# Substitutions in a minibinder against a Treponema acyl-CoA thioester hydrolase

Target, a YbgC/YbaW family acyl-CoA thioester hydrolase from Treponema: MDFYVKNEITFPVEFYDVDTMRVVWHGNYVKYIEKARCALLNSVNFGYLEMEKCGTAFPVVDMKLKYVRSLRFGDTVRVISYLTEYENCIKIKYEIYNAESGELCTKAESTQMAMSIATSESSIVCPQIFIDNVKKYMEGK

Starting binder, 65 residues: HDVWIEATVRPAAGDPEAGTEFILRARVNPDGRVLEIIISGPIRDALYYAELIDEFVEEIRELFQ

This is the structural model for those sequences.
């Protein structure tokens, strides 16, 4: 798979993430990929604060999740995230593993579009600072 | 074979996500397991997506009871 930035995080399944059978709710995978997305964007110095500084919000406009295996309370979650588009929008692909077994649990994708905070107008071009930060990251690999 | 089920959600006035229409699609196998979910709609709060998904999954499970 072609990508520009790769990031990885791990964290435990929390008791409030699971149903009465100790299985992670389908919706809680959205929270896991949000953590992964934030970590990836921080690694290229384009987190929430940097977005605000350039007057741009990045609402998520679509998301896809494929559920292969369940995670359960007691498991350690490993999320690998891949930035696959950065010039026109932010596209990220995610792979969610059980860290102990190494098994793939969920695959996901998200798309974020730039939106002016002042005008609420969407843009198909990402802020130049973000584009430059990604290029700088790739140069330093 | 698998089927696709779709729902549209329009949050009520007063909801932080009011004014956005969310389209949810799920691929479900014959046993009622949700294999894939696709969501469209600009979102401000990821917790809202999580809630929409869980409600949708529960409705689907009721269809396959």
């Amino acid at each position: 798979m072609d990508f520009y930035v790769k990031n990885e995080i791990t964290f435990p399944v929390e008791f409030y993430d699971v149903d009465t059978m100790r299985v992670v709710w389908h919706g809680n995978y959205v929270k896991y990929i949000e953590k992964a997305r934030c970590a990836l964007l921080n690694s290229v110095n384009f987190g929430y604060l940097e977005m605000e500084k350039c007057g741009t919000a990045f609402p998520v406009v679509d998301m896809k999740l494929k559920y292969v295996r369940s995670l359960r309370f007691g498991d350690t979650v490993r999320v690998i995230s891949y930035l696959t588009e950065y010039e026109n929008c932010i596209k990220i692909k995610y792979e969610i593993y059980n860290a102990e077994s190494g098994e793939l649990c969920t695959k996901a994708e998200s798309t974020q579009m730039a939106m002016s905070i002042a005008t609420s107008e969407s843009s198909i071009v990402c802020p130049q600072i973000f584009i430059d930060n990604v290029k700088k990251y790739m140069e330093g690999k | 074979h698998d089927v696709w089920i779709e729902a549209t959600v329009r949050p009520a006035a007063g909801d932080p996500e009011a004014g956005t229409e969310f389209i949810l699609r799920a691929r479900v196998n014959p046993d009622g397991r949700v294999l894939e979910i696709i969501i469209s709609g600009p979102i401000r709060d990821a917790l809202y997506y999580a809630e929409l998904i869980d409600e949708f999954v529960e409705e689907i499970r009721e269809l396959f009871q």

The site combines a target strand, Val61 to Tyr67, with a helical surface that includes His26, Gly27, Val30 and Lys31. The binder's third strand and the loop after it pair with that strand and Val60 through backbone hydrogen bonds, while the binder's helix lies against the helical surface and Trp25. All structures and binding effects here are computed, not measured.

Substitutions are always in the binder, and the residues they touch are the target's. The starting design is the first lead.

## Leu35 to Val, Asp54 to Glu, Val57 to Leu

Strand residue Leu35 pairs with the backbone of Tyr67. In the helix, Asp54 touches Trp25 and hydrogen-bonds to the Gly27 backbone, and Val57 rests on His26. The substitutions are predicted to weaken binding greatly.

The old contacts persist and Glu54 adds a hydrogen bond to the His26 backbone, but the binder's Ile43 loses its side-chain contact with Val60. The longer helix side chains may shift the binder's seating.

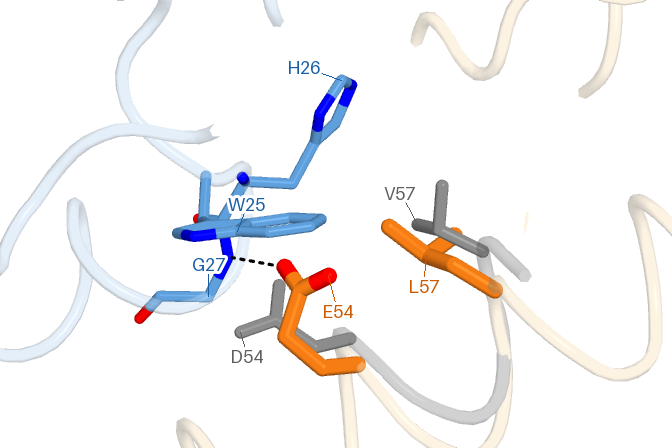
Asp54 to Glu and Val57 to Leu beside Trp25, His26 and Gly27, with old side chains gray, new ones orange and target residues blue. Only one of the repeated predictions is pictured each time, with dashes for its possible hydrogen bonds; the text counts only contacts that most of the models share.

## Leu35 to Gln, Ala46 to Gly, Arg61 to Met

Leu35 pairs with Tyr67. In the helix, Ala46 grazes Val30 and Glu34, and Arg61 has no lasting target contact. Predicted binding is impaired.

Gln35 keeps the pairing, and the binder's Ile43 again slips off Val60. Glycine could loosen the helix, but the contacts single out no cause.

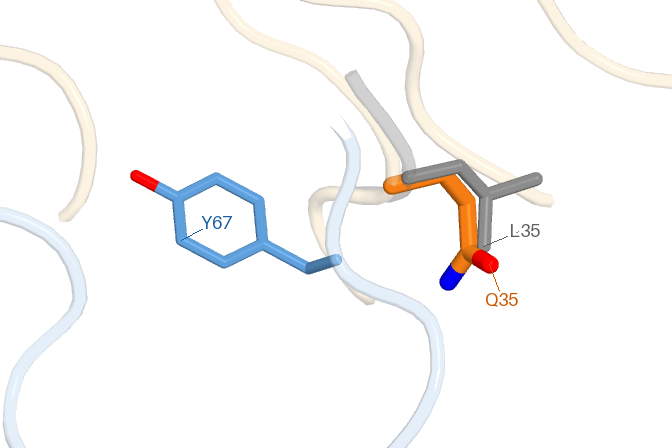
Leu35 to Gln beside the target's Tyr67.

## Ile38 to Arg, Pro42 to Arg, Asp54 to Asn

Strand residue Ile38 lies against Lys64, loop residue Pro42 skims Val60 and Val61, and Asp54 meets Trp25 and Gly27. Binding is expected to increase relative to the current lead.

Arg38 stays on Lys64, Arg42 reaches across Pro59, Val61 and Met115, and Asn54 adds packing on Gly27 and a hydrogen bond to Asn28. Arginine's long chain can cover nonpolar surface, and asparagine's amide can donate hydrogen bonds that aspartate cannot. Either may contribute. All three substitutions carry forward in the new lead.

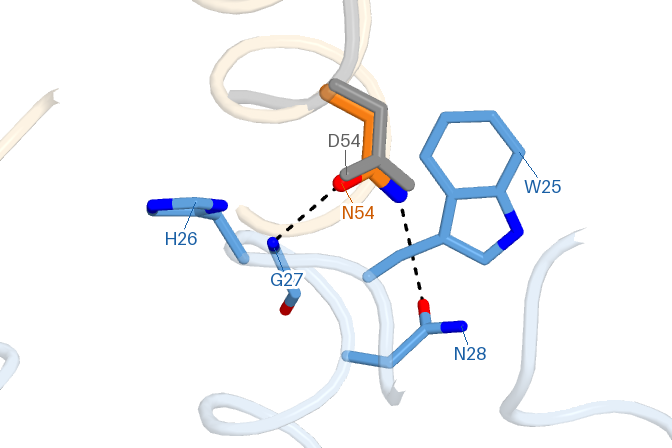
Asp54 to Asn among the target's Trp25, His26, Gly27 and Asn28.

## Val34 to Ile, Glu36 to Leu, Ala50 to Gly

Loop residue Val34 touches His26 and bonds to it through its backbone, strand residue Glu36 lies on Lys66, and helix residue Ala50 covers Gly27. These substitutions leave predicted binding about where it was.

Ile34 loses the hydrogen bond, Leu36 contacts Lys64 instead, and Gly50 hardly reaches the target. Gains elsewhere, including a salt bridge from the binder's Arg38 to Asp62, may offset the losses. The lead is unchanged.

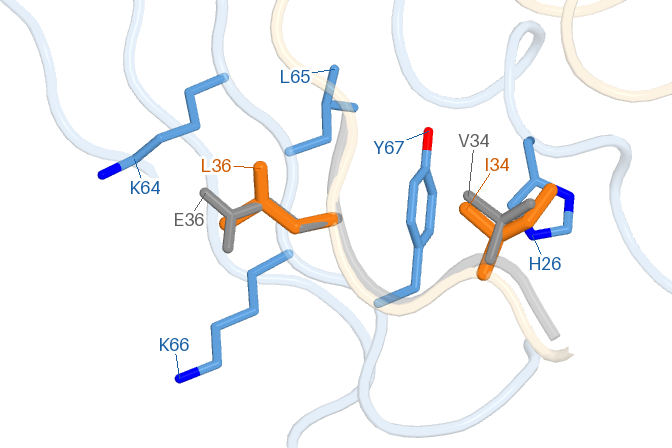
Glu36 to Leu and Val34 to Ile near the target's His26 and Lys64 through Tyr67.

## Leu35 to Phe, Arg38 to Gln, Ile39 to Arg

All three sit in the pairing strand: Leu35 bonds to Tyr67, Arg38 touches Lys64, and Ile39 both pairs with and packs against Met63. The variant is predicted to bind far more weakly than the current lead.

No reliable bound structure emerges, so new contacts cannot be read. Placing a charge against nonpolar Met63 is one plausible cause.

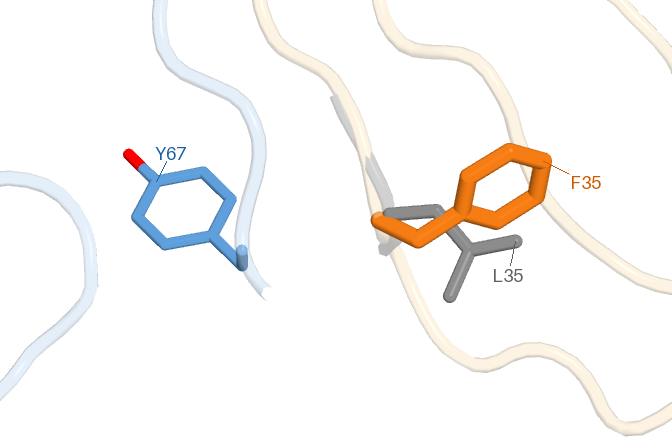
Leu35 to Phe near the target's Tyr67, with the variant laid onto the lead's pose.

## Ile37 to Val, Ile43 to Leu, Glu58 to Tyr

Strand residue Ile37 pairs with Leu65 and packs against Leu65 and Tyr67. Loop residue Ile43 bonds to and touches Val60, and helix residue Glu58 rests on Trp25. The substitutions weaken modelled binding.

Leu43 keeps its contacts, but the shorter Val37 gives up packing on Leu65, and Tyr58 makes no steady contact. Either loss could matter.

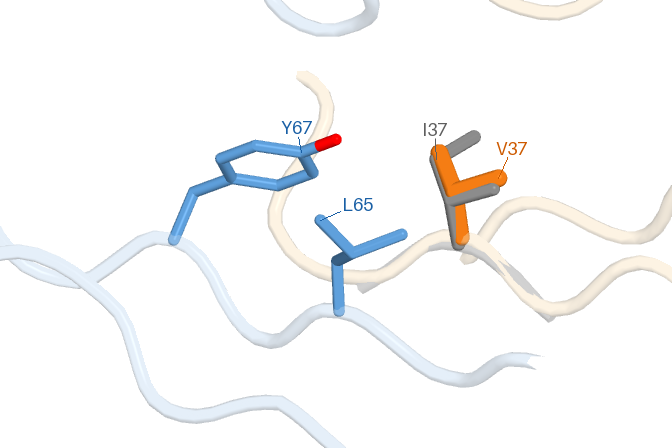
Ile37 to Val beside the target's Leu65 and Tyr67.

## Ile39 to Val, Arg42 to Phe, Glu58 to Asp

Ile39 sits against Met63, Arg42 spans Pro59, Val61 and Met115, and Glu58 touches Trp25. Computed binding is impaired.

Asp58 stays on Trp25, but Val39 keeps only its backbone bond to Met63, and Phe42 misses Val61. Thinner packing probably outweighs a new hydrogen bond from the binder's Ser40 to Asp62.

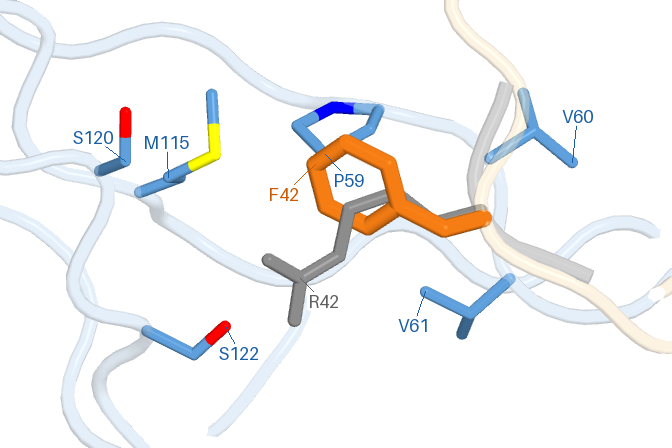
Arg42 to Phe near the target's Pro59, Val60, Val61, Met115, Ser120 and Ser122.

## Leu35 to Trp, Arg38 to Tyr, Gly41 to Ile

Leu35 pairs with Tyr67, Arg38 lies on Lys64, and Gly41, just past the strand, bonds to the Val61 backbone. Binding is expected to fall sharply relative to the current lead.

The variant has no dependable pose. Glycine permits backbone shapes that isoleucine resists, so the loop may be distorted, though the two aromatics could also be responsible.

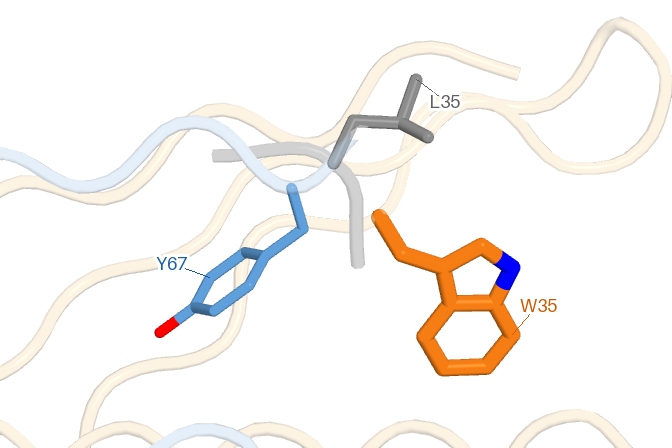
Leu35 to Trp near the target's Tyr67, with the variant superimposed on the lead's pose.

## Arg42 to Phe

Arg42 extends from the loop over Pro59, Val61 and Met115. Placed alone in the current lead, this substitution shifts predicted binding unfavorably.

Phe42 touches the same residues and the binder's Ser40 bonds to Asp62, yet Asn54 loses its Gly27 packing and its bond to Asn28. A rigid ring may fit here only by displacing the binder, whereas arginine can bend.

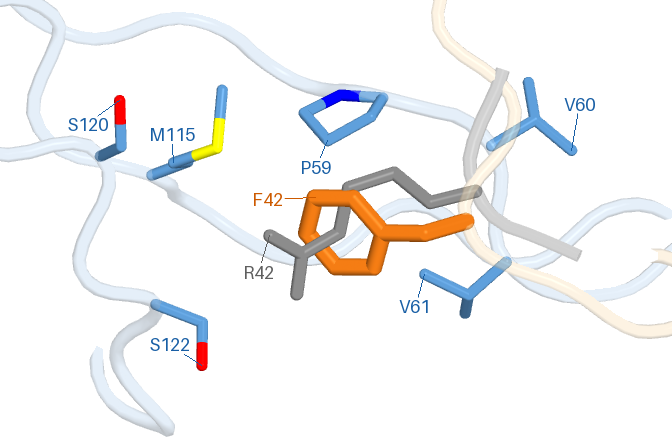
Arg42 to Phe against the target's Pro59, Val61 and Met115, with Ser120 and Ser122 also drawn.

## Leu35 to Ile, Glu36 to Ser, Ile39 to Arg

These strand residues meet Tyr67, Lys66 and Met63, respectively. The variant is predicted to bind much more weakly than the current lead.

Its placement on the target is uncertain. Both variants carrying Arg39 behave this way, but both also change Leu35, so the cause stays unresolved.

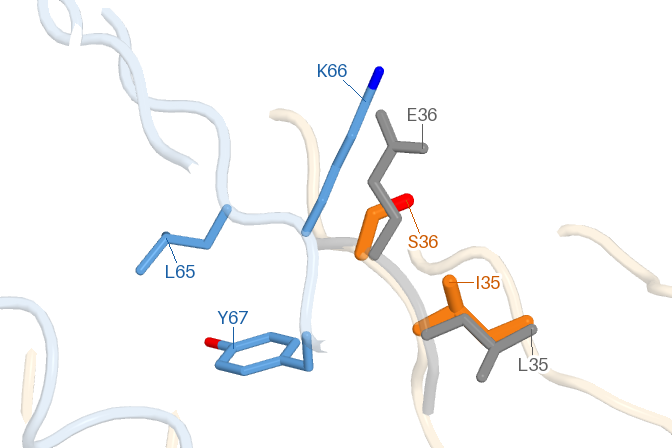
Leu35 to Ile and Glu36 to Ser near the target's Leu65, Lys66 and Tyr67, overlaid on the lead's pose.

## Tyr49 to Trp, Asn54 to Asp, Arg61 to Tyr

In the helix, Tyr49 packs against Val60 and Met63, Asn54 engages Trp25, Gly27 and Asn28, and Arg61 brushes Trp25 and His26. The substitutions greatly weaken predicted binding.

Trp49 adds contact with Asp62, Tyr61 only grazes His26, and Asp54 loses the Gly27 packing and the Asn28 bond. Losing the amide may hurt, as may the bulk of tryptophan.

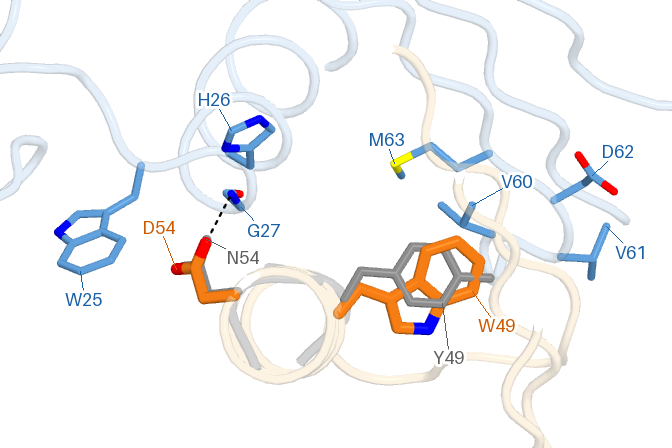
Asn54 to Asp and Tyr49 to Trp with the target's Trp25 through Gly27 and Val60 through Met63.

## Ile39 to Asn

Ile39 meets Met63 with both backbone and side chain. Modelled binding under this single substitution is severely impaired.

Asn39 adds a hydrogen bond to the Met63 backbone but loses the packing. The binder's Gly41 also unpairs from Val61, Tyr49 leaves Val60, and Asn54 stops packing on Gly27. Isoleucine's nonpolar bulk appears to seat both strand and helix, consistent with the valine and arginine variants.

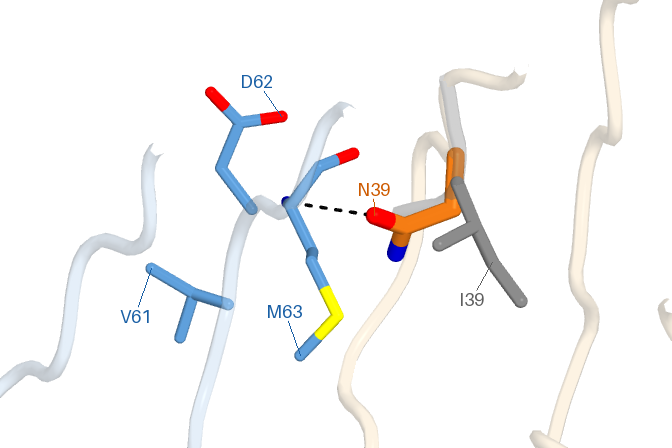
Ile39 to Asn beside the target's Val61, Asp62 and Met63.

## Ile5 to Leu, Asn29 to Arg, Ile43 to Asp

Ile5, in the first strand, and Asn29, in a loop, have no steady target contact. Ile43 bonds to and packs against Val60. Binding is expected to decrease relative to the current lead.

Leu5 and Arg29 stay clear of the target. Asp43 keeps the backbone bond but touches Pro59 instead, and the binder's Arg42 loses Pro59 and Met115. A carboxylate may suit this nonpolar patch poorly, although effects on the binder's fold remain possible.

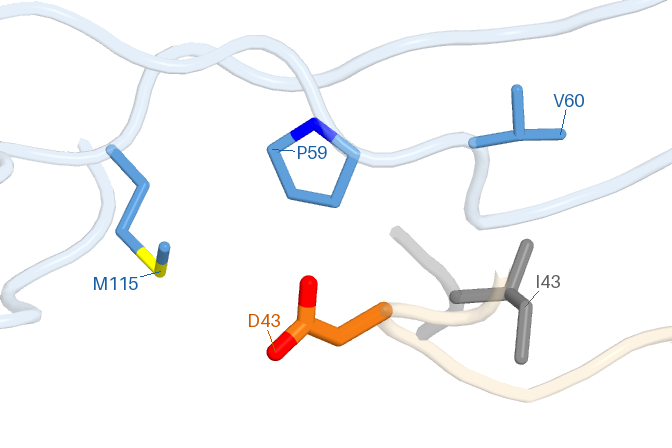
Ile43 to Asp near the target's Pro59, Val60 and Met115.

## Ala50 to Leu

Ala50 faces Gly27 from the helix. The substitution shifts computed binding unfavorably.

Leu50 additionally reaches Asn28 and Lys31, but the binder's Asn54 loses its Gly27 packing and Asn28 bond. The larger side chain probably props the helices apart.

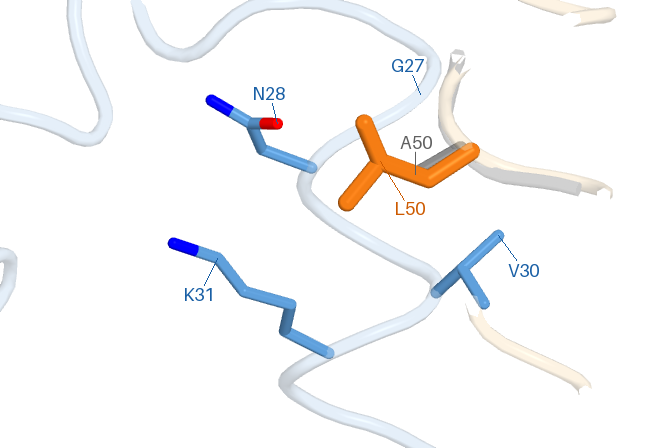
Ala50 to Leu facing the target's Gly27, Asn28, Val30 and Lys31.

## Ile43 to Thr

Ile43 contacts Val60 through backbone and side chain. The variant is predicted to bind more tightly than the current lead.

Thr43 keeps only the backbone bond. The binder's Arg44 now lies on Met115, and Tyr49 packs against Asp62 and bonds to its backbone. Threonine is branched like isoleucine, smaller than leucine and uncharged unlike aspartate, which may let its neighbors settle closer. This variant becomes the lead.

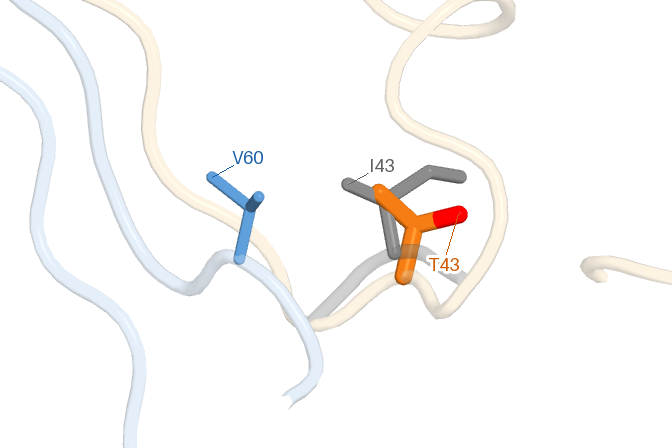
Ile43 to Thr beside the target's Val60.

## Ala50 to Ser

In the current lead, Ala50 touches Gly27 and Val30. The substitution leaves predicted binding essentially unchanged.

Ser50 keeps Val30 and hydrogen-bonds to Asn28 and the Gly27 backbone. It is small enough to fit, but the new bonds may only repay the cost of shedding water. Alanine stays.

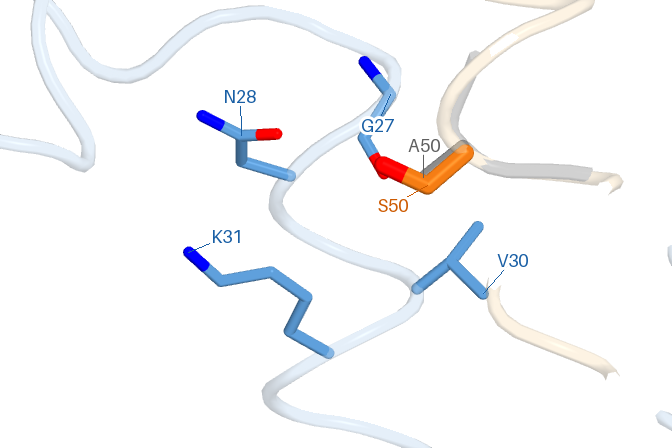
Ala50 to Ser facing the target's Gly27, Asn28, Val30 and Lys31.

## The final design

The best design carries Ile38 to Arg, Pro42 to Arg, Ile43 to Thr and Asp54 to Asn. It has a confidently modelled interface and is predicted to bind better than the start.

Final sequence: HDVWIEATVRPAAGDPEAGTEFILRARVNPDGRVLEIRISGRTRDALYYAELINEFVEEIRELFQ

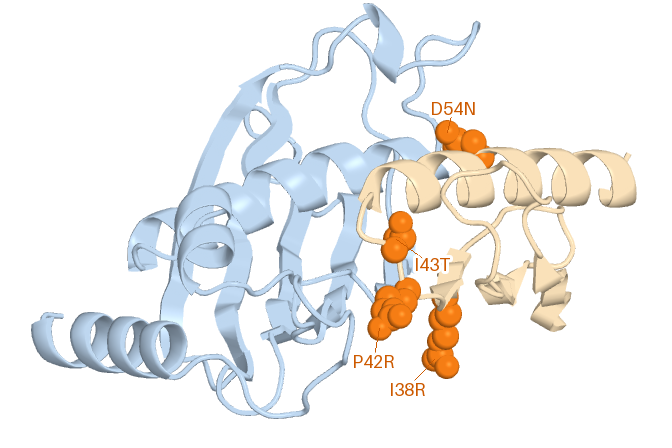
The final complex, with the target pale blue, the binder pale orange and side chains that differ from the start as orange spheres.

## What this target wants from a binder

The predictions favor continuous backbone pairing from binder positions 35, 37, 39, 41 and 43 to the target's Tyr67, Leu65, Met63, Val61 and Val60. Isoleucine at 39 has the clearest support, and polar side chains there are best avoided. Leu35, Ile37 and Gly41 are worth keeping, since every variant altering them fares worse, though always alongside other substitutions.

In the loop, the predictions favor flexible arginine over phenylalanine at 42 and small, neutral threonine at 43. Arg38 is less certain, as it is never tested alone and sits near the like charge of the target's Lys64.

In the helix, they favor alanine or serine at 50, opposite the target's Gly27, and disfavor leucine. With less certainty, they favor tyrosine at 49 against the target's Val60 and Met63, and asparagine over an acid at 54, where it bonds to the target's Gly27 and Asn28. Throughout, added local contacts tend not to improve predicted binding when they cost packing or hydrogen bonds elsewhere.